# Design review: a minibinder for 4-hydroxybenzoyl-CoA thioesterase

The target is a 4-hydroxybenzoyl-CoA thioesterase from Intrasporangiaceae, or possibly one domain of it.

Target sequence: MSFSYPVAVKFSEIDLAGVVFNSHYLTWCEDAKMAFLESVGYGPYWFTDHGRLGLVRHAEIDWTASLKPLDHADIRVSVDRLGTSSFSLRHEIWRRGEEPLLAATCVITYVWFDTAAGAKSELDPSFRAALEQSVGEAAPA

Starting binder, 78 residues: MNPYIELFKRMGEEVEEAIEEGSDNAFYYFQQLFSLFFQLVDDEDSDLTEEDIEEMREYMRELFRKFKKYMKKQRKLQ

Predicted complex (target, then binder):
């Protein structure tokens, strides 16, 4: 079962909406990531209680259709890759309509960070297991 | 003054403001600041000294302590 996070595209004159188009996508993806992780038991309170962060290390964005102000979209989140100290999430941004249209695909790699150590660390085994088990599109053996 | 340190400090002030105001964006801005830090530490062209890096690291630890306290308050209000 895929996870989906709804967003509404707004056109506003704010400093954050300035020149950088990528920052809007990163904001949406971060919101979708946190909602997805919460849905599998790893919400923001878990991260703060255990002193963990998933920090953006790399992002790739591929645009295939336009999103305009007042459009509605769904961000479908899935696990793309699990590493030793990192994980990647695939965010497919689907514009709503009679036939949903893929507008963008964002693959973002997060590095596991231990705030007490002030350094990168290996994924907590329970976190890794949750990602492996929760993804409806995980490739069966 | 290294312009990346100026940028880092300005972003840190935005995070502190978001925490004090109880903004839903506090967590997002907090993570963006940490991501910027690790990108700058890995960038040989940033010209950050070890003293700069340690000062930024200590600031991030202080900011995390404030954010953790904020999150505990939010949890109790629920």
């Amino acid at each position: 079962m895929s996870f989906s996070y709804p967003v509404a595209v707004k056109f506003s004159e704010i400093d954050l909406a300035g020149v950088v188009f990528n920052s809007h996508y990163l904001t949406w993806c971060e919101d979708a990531k946190m909602a997805f992780l919460e849905s599998v038991g790893y919400g923001p309170y878990w991260f703060t209680d255990h002193g963990r962060l998933g920090l953006v290390r790399h992002a790739e964005i591929d645009w295939t259709a336009s999103l305009k102000p007042l459009d509605h979209a769904d961000i479908r989140v899935s696990v793309d890759r699990l590493g030793t100290s990192s994980f990647s999430l695939r965010h497919e941004i689907w514009r709503r309509g009679e036939e949903p249209l893929l507008a963008a695909t964002c693959v973002i790699t997060y590095v596991w960070f231990d705030t007490a150590a002030g350094a990168k660390s290996e994924l907590d085994p329970s976190f890794r297991a949750a990602l492996e088990q929760s993804v409806g599109e995980a490739a069966p053996a | 003054m290294n312009p990346y340190i100026e940028l880092f400090k300005r972003m840190g002030e935005e995070v502190e403001e978001a925490i004090e105001e109880g903004s839903d964006n506090a967590f997002y801005y907090f993570q963006q600041l940490f991501s910027l830090f690790f990108q700058l530490v890995d960038d040989e062209d940033s010209d950050l000294t070890e003293e700069d890096i340690e000062e930024m690291r200590e600031y991030m630890r202080e900011l995390f302590r404030k954010f953790k306290k904020y999150m505990k308050k939010q949890r109790k209000l629920q």

The site spans target helices bearing Glu30, Met34, Pro44, Tyr45, Thr48 and Asp49, strands bearing Leu53, Leu55, Arg57 and Phe113, and nearby loops. The binder meets it mainly through helices 2 and 3.

All structures and binding changes here are computed, not measured in a laboratory. Each mutant is made from and compared with the baseline, the best design up to that point.

## Helix 2 against the strands

The swap F38L is predicted to improve affinity greatly. Like the phenylalanine it replaces, binder Leu38 lies against target Leu55 and Phe113, and binder Phe37 and Met60 now reach Phe113 too. The smaller side chain may let both helices settle closer while keeping the patch hydrophobic. This mutant becomes the baseline.

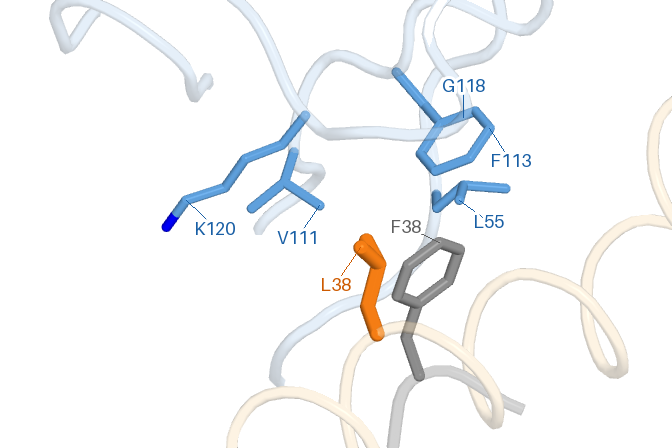
F38L near target Leu55, Phe113 and Lys120, with the old side chain in gray, the new one in orange and target residues in blue. Here and below, any dashes link polar atoms that lie close in one sampled model; the text counts only contacts that most of the models share.

## Helix 3 along target Tyr45 to Gly51

For R75M, the computed effect on binding is unfavorable. Binder Arg75 rests on target Tyr45, makes a backbone hydrogen bond with it and forms a salt bridge with target Asp49. Methionine keeps only the packing, and binder Tyr28 also loses touch with target Glu30. The missing polar bonds are the likely cost, so Arg75 stays.

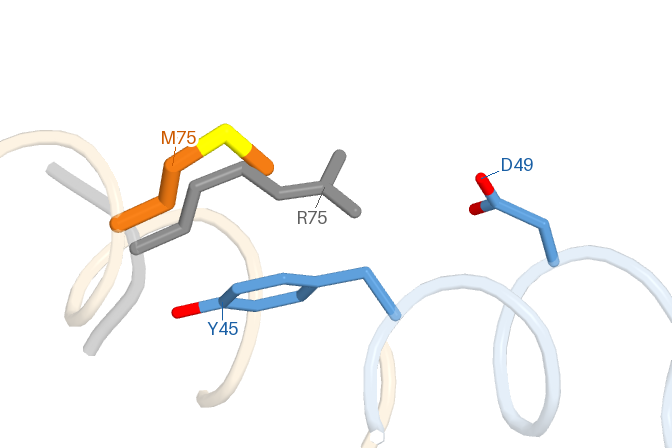
R75M beside target Tyr45 and Asp49.

One would expect the F64Q mutant to bind about as tightly as the baseline. Binder Phe64 contacts target Thr48, Gly51 and Thr115, whereas glutamine keeps Thr115 and hydrogen-bonds to the Thr48 backbone. Gains elsewhere, including a hydrogen bond from binder Lys68 to the backbone of target Asp49, may offset the lost ring. The swap is not kept.

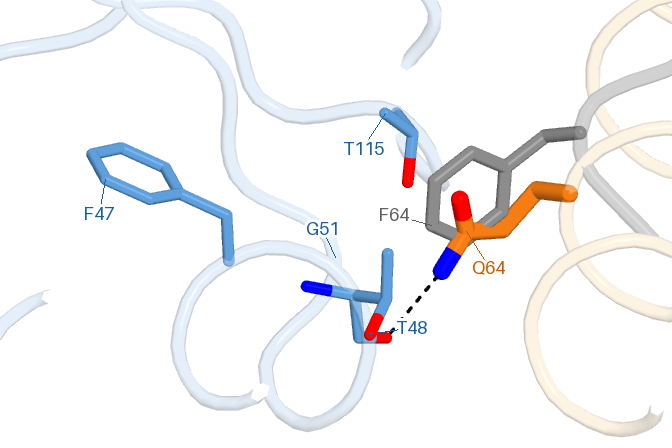
F64Q among target Phe47, Thr48, Gly51 and Thr115.

## The strand face and its surroundings

The short version for F30L: much better predicted binding. On helix 2, binder Phe30 leans on target Leu53, while leucine has no lasting contact with the target. Binder Phe64 reaches Leu53 instead, which suggests that the ring at position 30 obstructs a better fit. F30L joins F38L in the baseline.

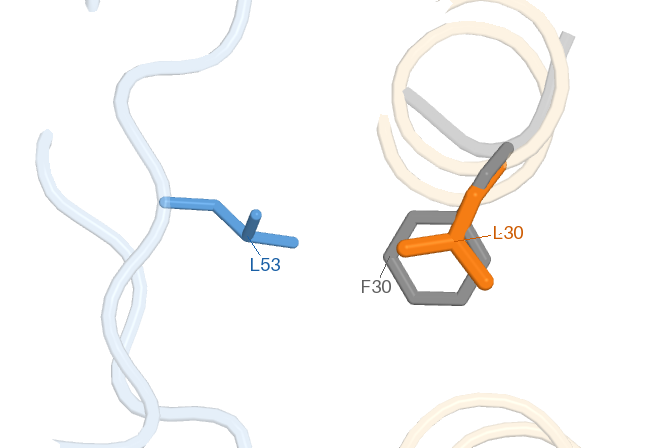
F30L beside target Leu53.

From what the model says, D42E likely has little effect on binding. Binder Asp42, on helix 2, already pairs with target Arg57. The longer glutamate adds a salt bridge to target Lys120, while binder Arg61 stops packing against target Ala116. Salt bridges must compete with water, which may limit the gain. Asp42 stays.

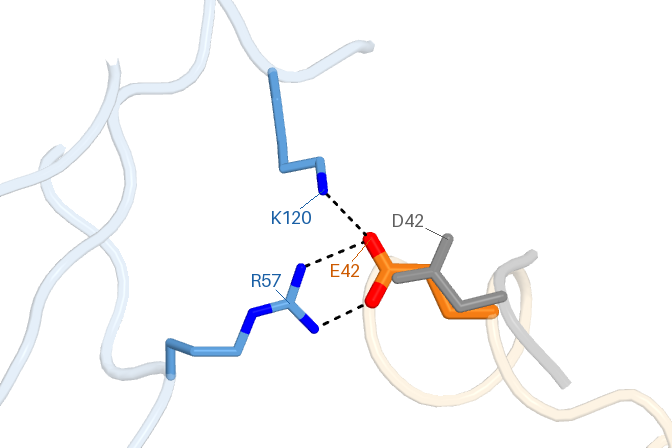
D42E with target Arg57 and Lys120.

Basically, R65A leaves predicted binding where it is. Neither arginine nor alanine at this helix 3 position keeps a contact with the target, so there is presumably little to lose. The baseline is unchanged.

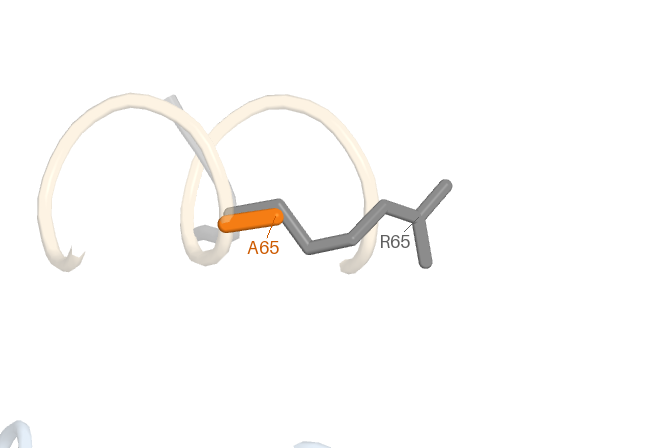
R65A, with no target residue close enough to draw.

F64M is predicted to weaken affinity. In this baseline, binder Phe64 spans target Thr48, Gly51, Leu53 and Thr115. Methionine holds only the threonines, and new contacts from binder Phe34 and Asp42 apparently do not compensate. The contrast with glutamine may reflect that residue's hydrogen bond, or the earlier baseline having no Leu53 contact to lose here. Phe64 is retained.

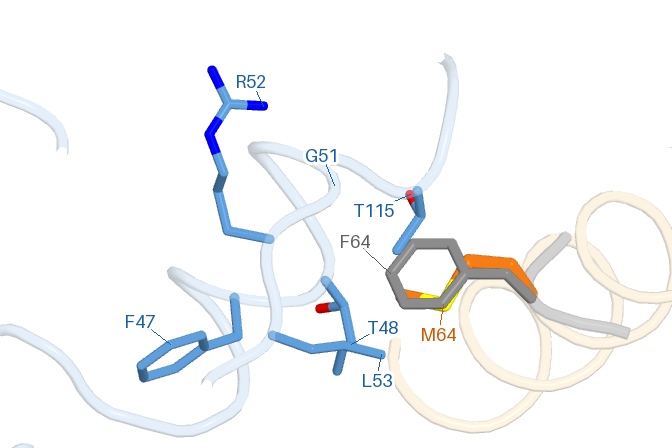
F64M among target Thr48, Gly51, Leu53 and Thr115.

For F34R, the modelled effect on binding is strongly unfavorable. Binder Phe34, on helix 2, covers target Leu53, Leu55 and Phe113. With arginine, the binder cannot be placed reliably, so its new contacts are unknown. Burying a charge in this hydrophobic patch is the probable problem, and the swap is dropped.

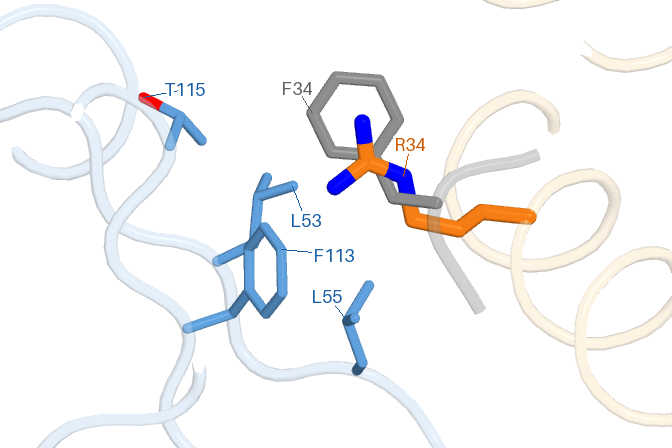
F34R with target Leu53, Leu55, Phe113 and Thr115.

## Along both binder helices

The N25K mutant would be expected to bind about as tightly as the baseline. Neither asparagine nor lysine at this helix 2 position engages the target consistently, so the added charge seems to find no partner. Asn25 stays.

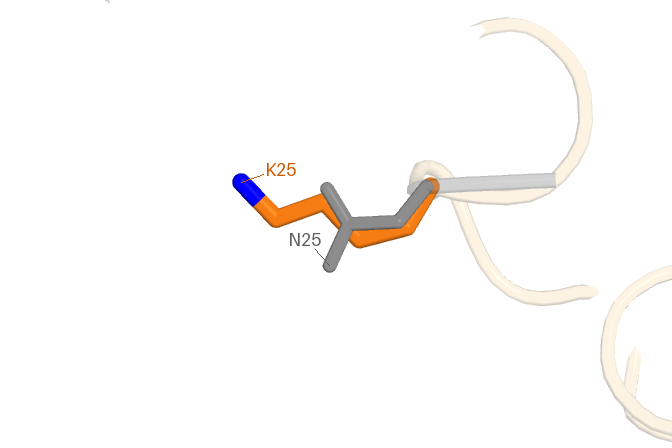
N25K, with no target residue within drawing range.

In short, S35A brings no real change in predicted binding. Serine and alanine at this helix 2 position both just graze target Leu55 and Val56, suggesting that the hydroxyl contributes little. Binder Leu30 picks up a contact with target Leu53, without evident benefit. The swap is not carried forward.

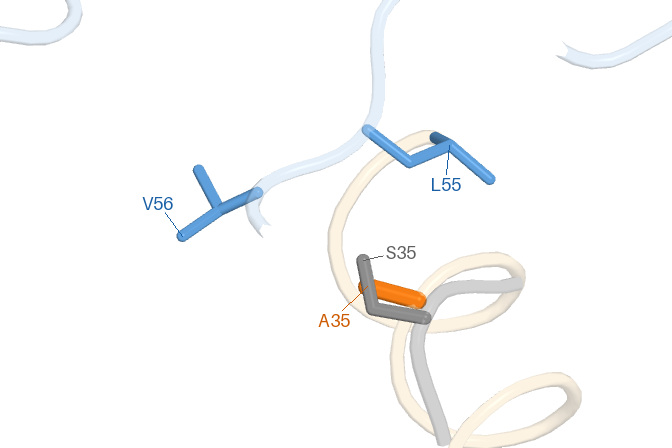
S35A near target Leu55 and Val56.

According to the model, F67L likely makes little difference to binding. Leucine on helix 3 preserves the ring's contact with target Thr48, while binder Phe27 gains that threonine and binder Leu30 gains target Leu53. A smaller hydrophobic side chain appears sufficient here, though the baseline keeps Phe67.

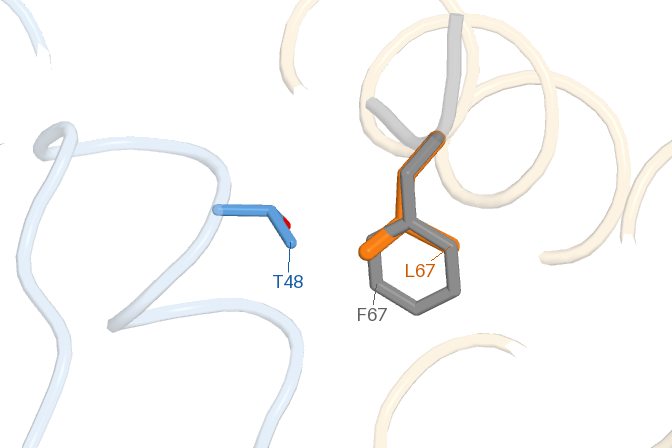
F67L against target Thr48.

Q39D essentially pushes predicted binding neither up nor down. Binder Gln39, on helix 2, has no stable partner on the target. Aspartate forms a salt bridge with target Arg57, which binder Leu38 now touches as well. That arginine already pairs with binder Asp42, so another acid may be redundant. Gln39 stays.

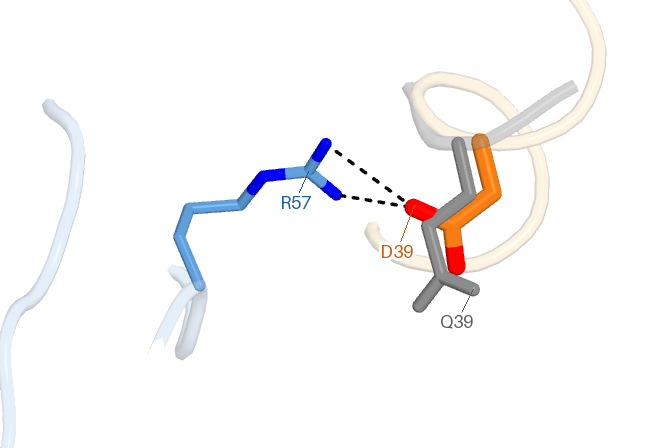
Q39D beside target Arg57.

## Around target Tyr45, Thr48 and Leu53

M71A is predicted to weaken affinity for the target. Binder Met71 reaches from helix 3 across target Pro44, Tyr45 and Thr48, whereas alanine only brushes the latter two. Binder Arg75 also loses its backbone hydrogen bond with Tyr45. The long nonpolar side chain seems to fill space that a methyl group cannot, and Met71 is retained.

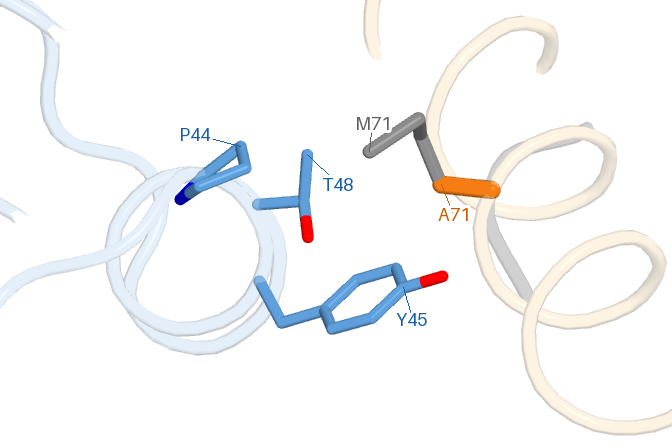
M71A with target Pro44, Tyr45 and Thr48.

For L30Y, the computed effect on binding is strongly unfavorable. Unlike the baseline leucine, tyrosine settles against target Leu53, and binder Phe64 loses that contact. Among other shifts, binder Gln31 moves from target Leu55 to Leu53. As with phenylalanine, a ring at position 30 appears to win its own contact at the expense of the overall fit. Leu30 stays.

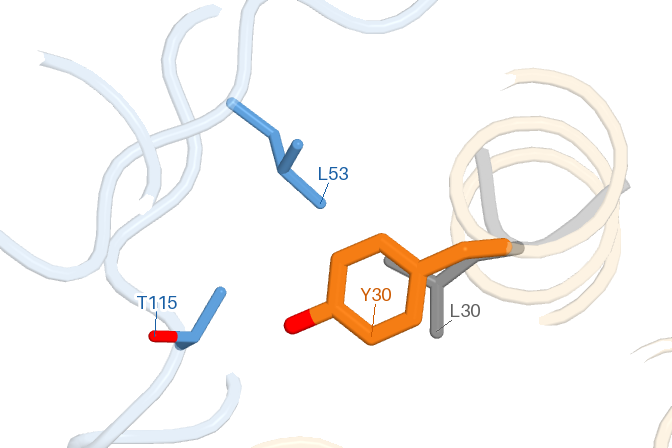
L30Y with target Leu53 and Thr115.

One would expect Q74L to bind much as the baseline does. Both side chains at this helix 3 position merely skim target Tyr45, so the added hydrophobic surface probably goes unburied. Binder Arg61 loses its packing with target Ala116 at no evident cost. The swap is not kept.

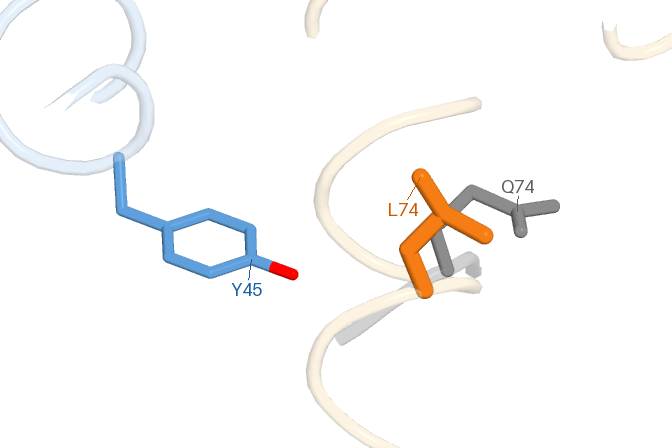
Q74L near target Tyr45.

The short version for K68P: worse predicted binding. Binder Lys68 lies against target Thr48, while proline hardly reaches Thr48 or Asp49. Despite new packing along helix 2, binder Arg75 loses its polar bonds to target Tyr45 and Asp49. Proline lacks the backbone hydrogen that a helix relies on and may distort helix 3. Lys68 stays.

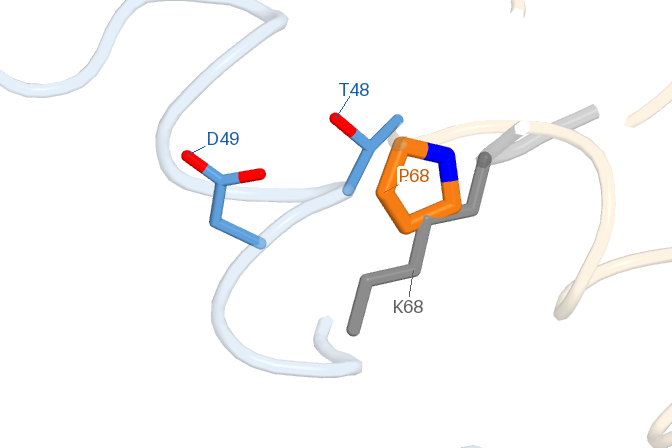
K68P near target Thr48 and Asp49.

## The whole interface

The best design carries F38L and F30L. It is predicted to bind far better than the starting binder, and its interface is modelled with confidence.

Final sequence: MNPYIELFKRMGEEVEEAIEEGSDNAFYYLQQLFSLFLQLVDDEDSDLTEEDIEEMREYMRELFRKFKKYMKKQRKLQ

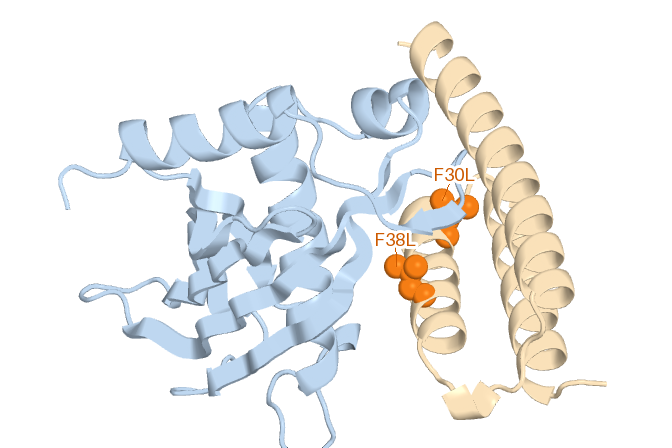
The final complex, with the target in pale blue, the binder in pale orange and the side chains from F30L and F38L as orange spheres.

The predictions favor well-fitted hydrophobic cover for target Leu53, Leu55 and Phe113. Binder Phe34 and Leu38 supply it, supported by Phe37 and Met60. Leucine is strongly preferred to the aromatic residues tried at binder positions 30 and 38, apparently because it lets neighbors reach the target.

On helix 3, they favor the broad ring of binder Phe64 between target Thr48 and Leu53, the long nonpolar Met71 against target Pro44 and Tyr45, and the positive Arg75 opposite target Asp49. Binder position 67 accepts phenylalanine or leucine, and position 42 on helix 2 accepts either acid opposite target Arg57. The hydrogen bonds from binder Gln31 to target Glu30 and Lys33 also belong to the final interface, but no swap tests them.

The binder changes that the predictions disfavor are arginine at 34, an aromatic ring at 30, phenylalanine at 38, methionine at 64 or 75, alanine at 71 and proline at 68. Extra salt bridges from positions 39 and 42 bring no clear computed gain, nor do the swaps tried at the peripheral positions 25, 35, 65 and 74.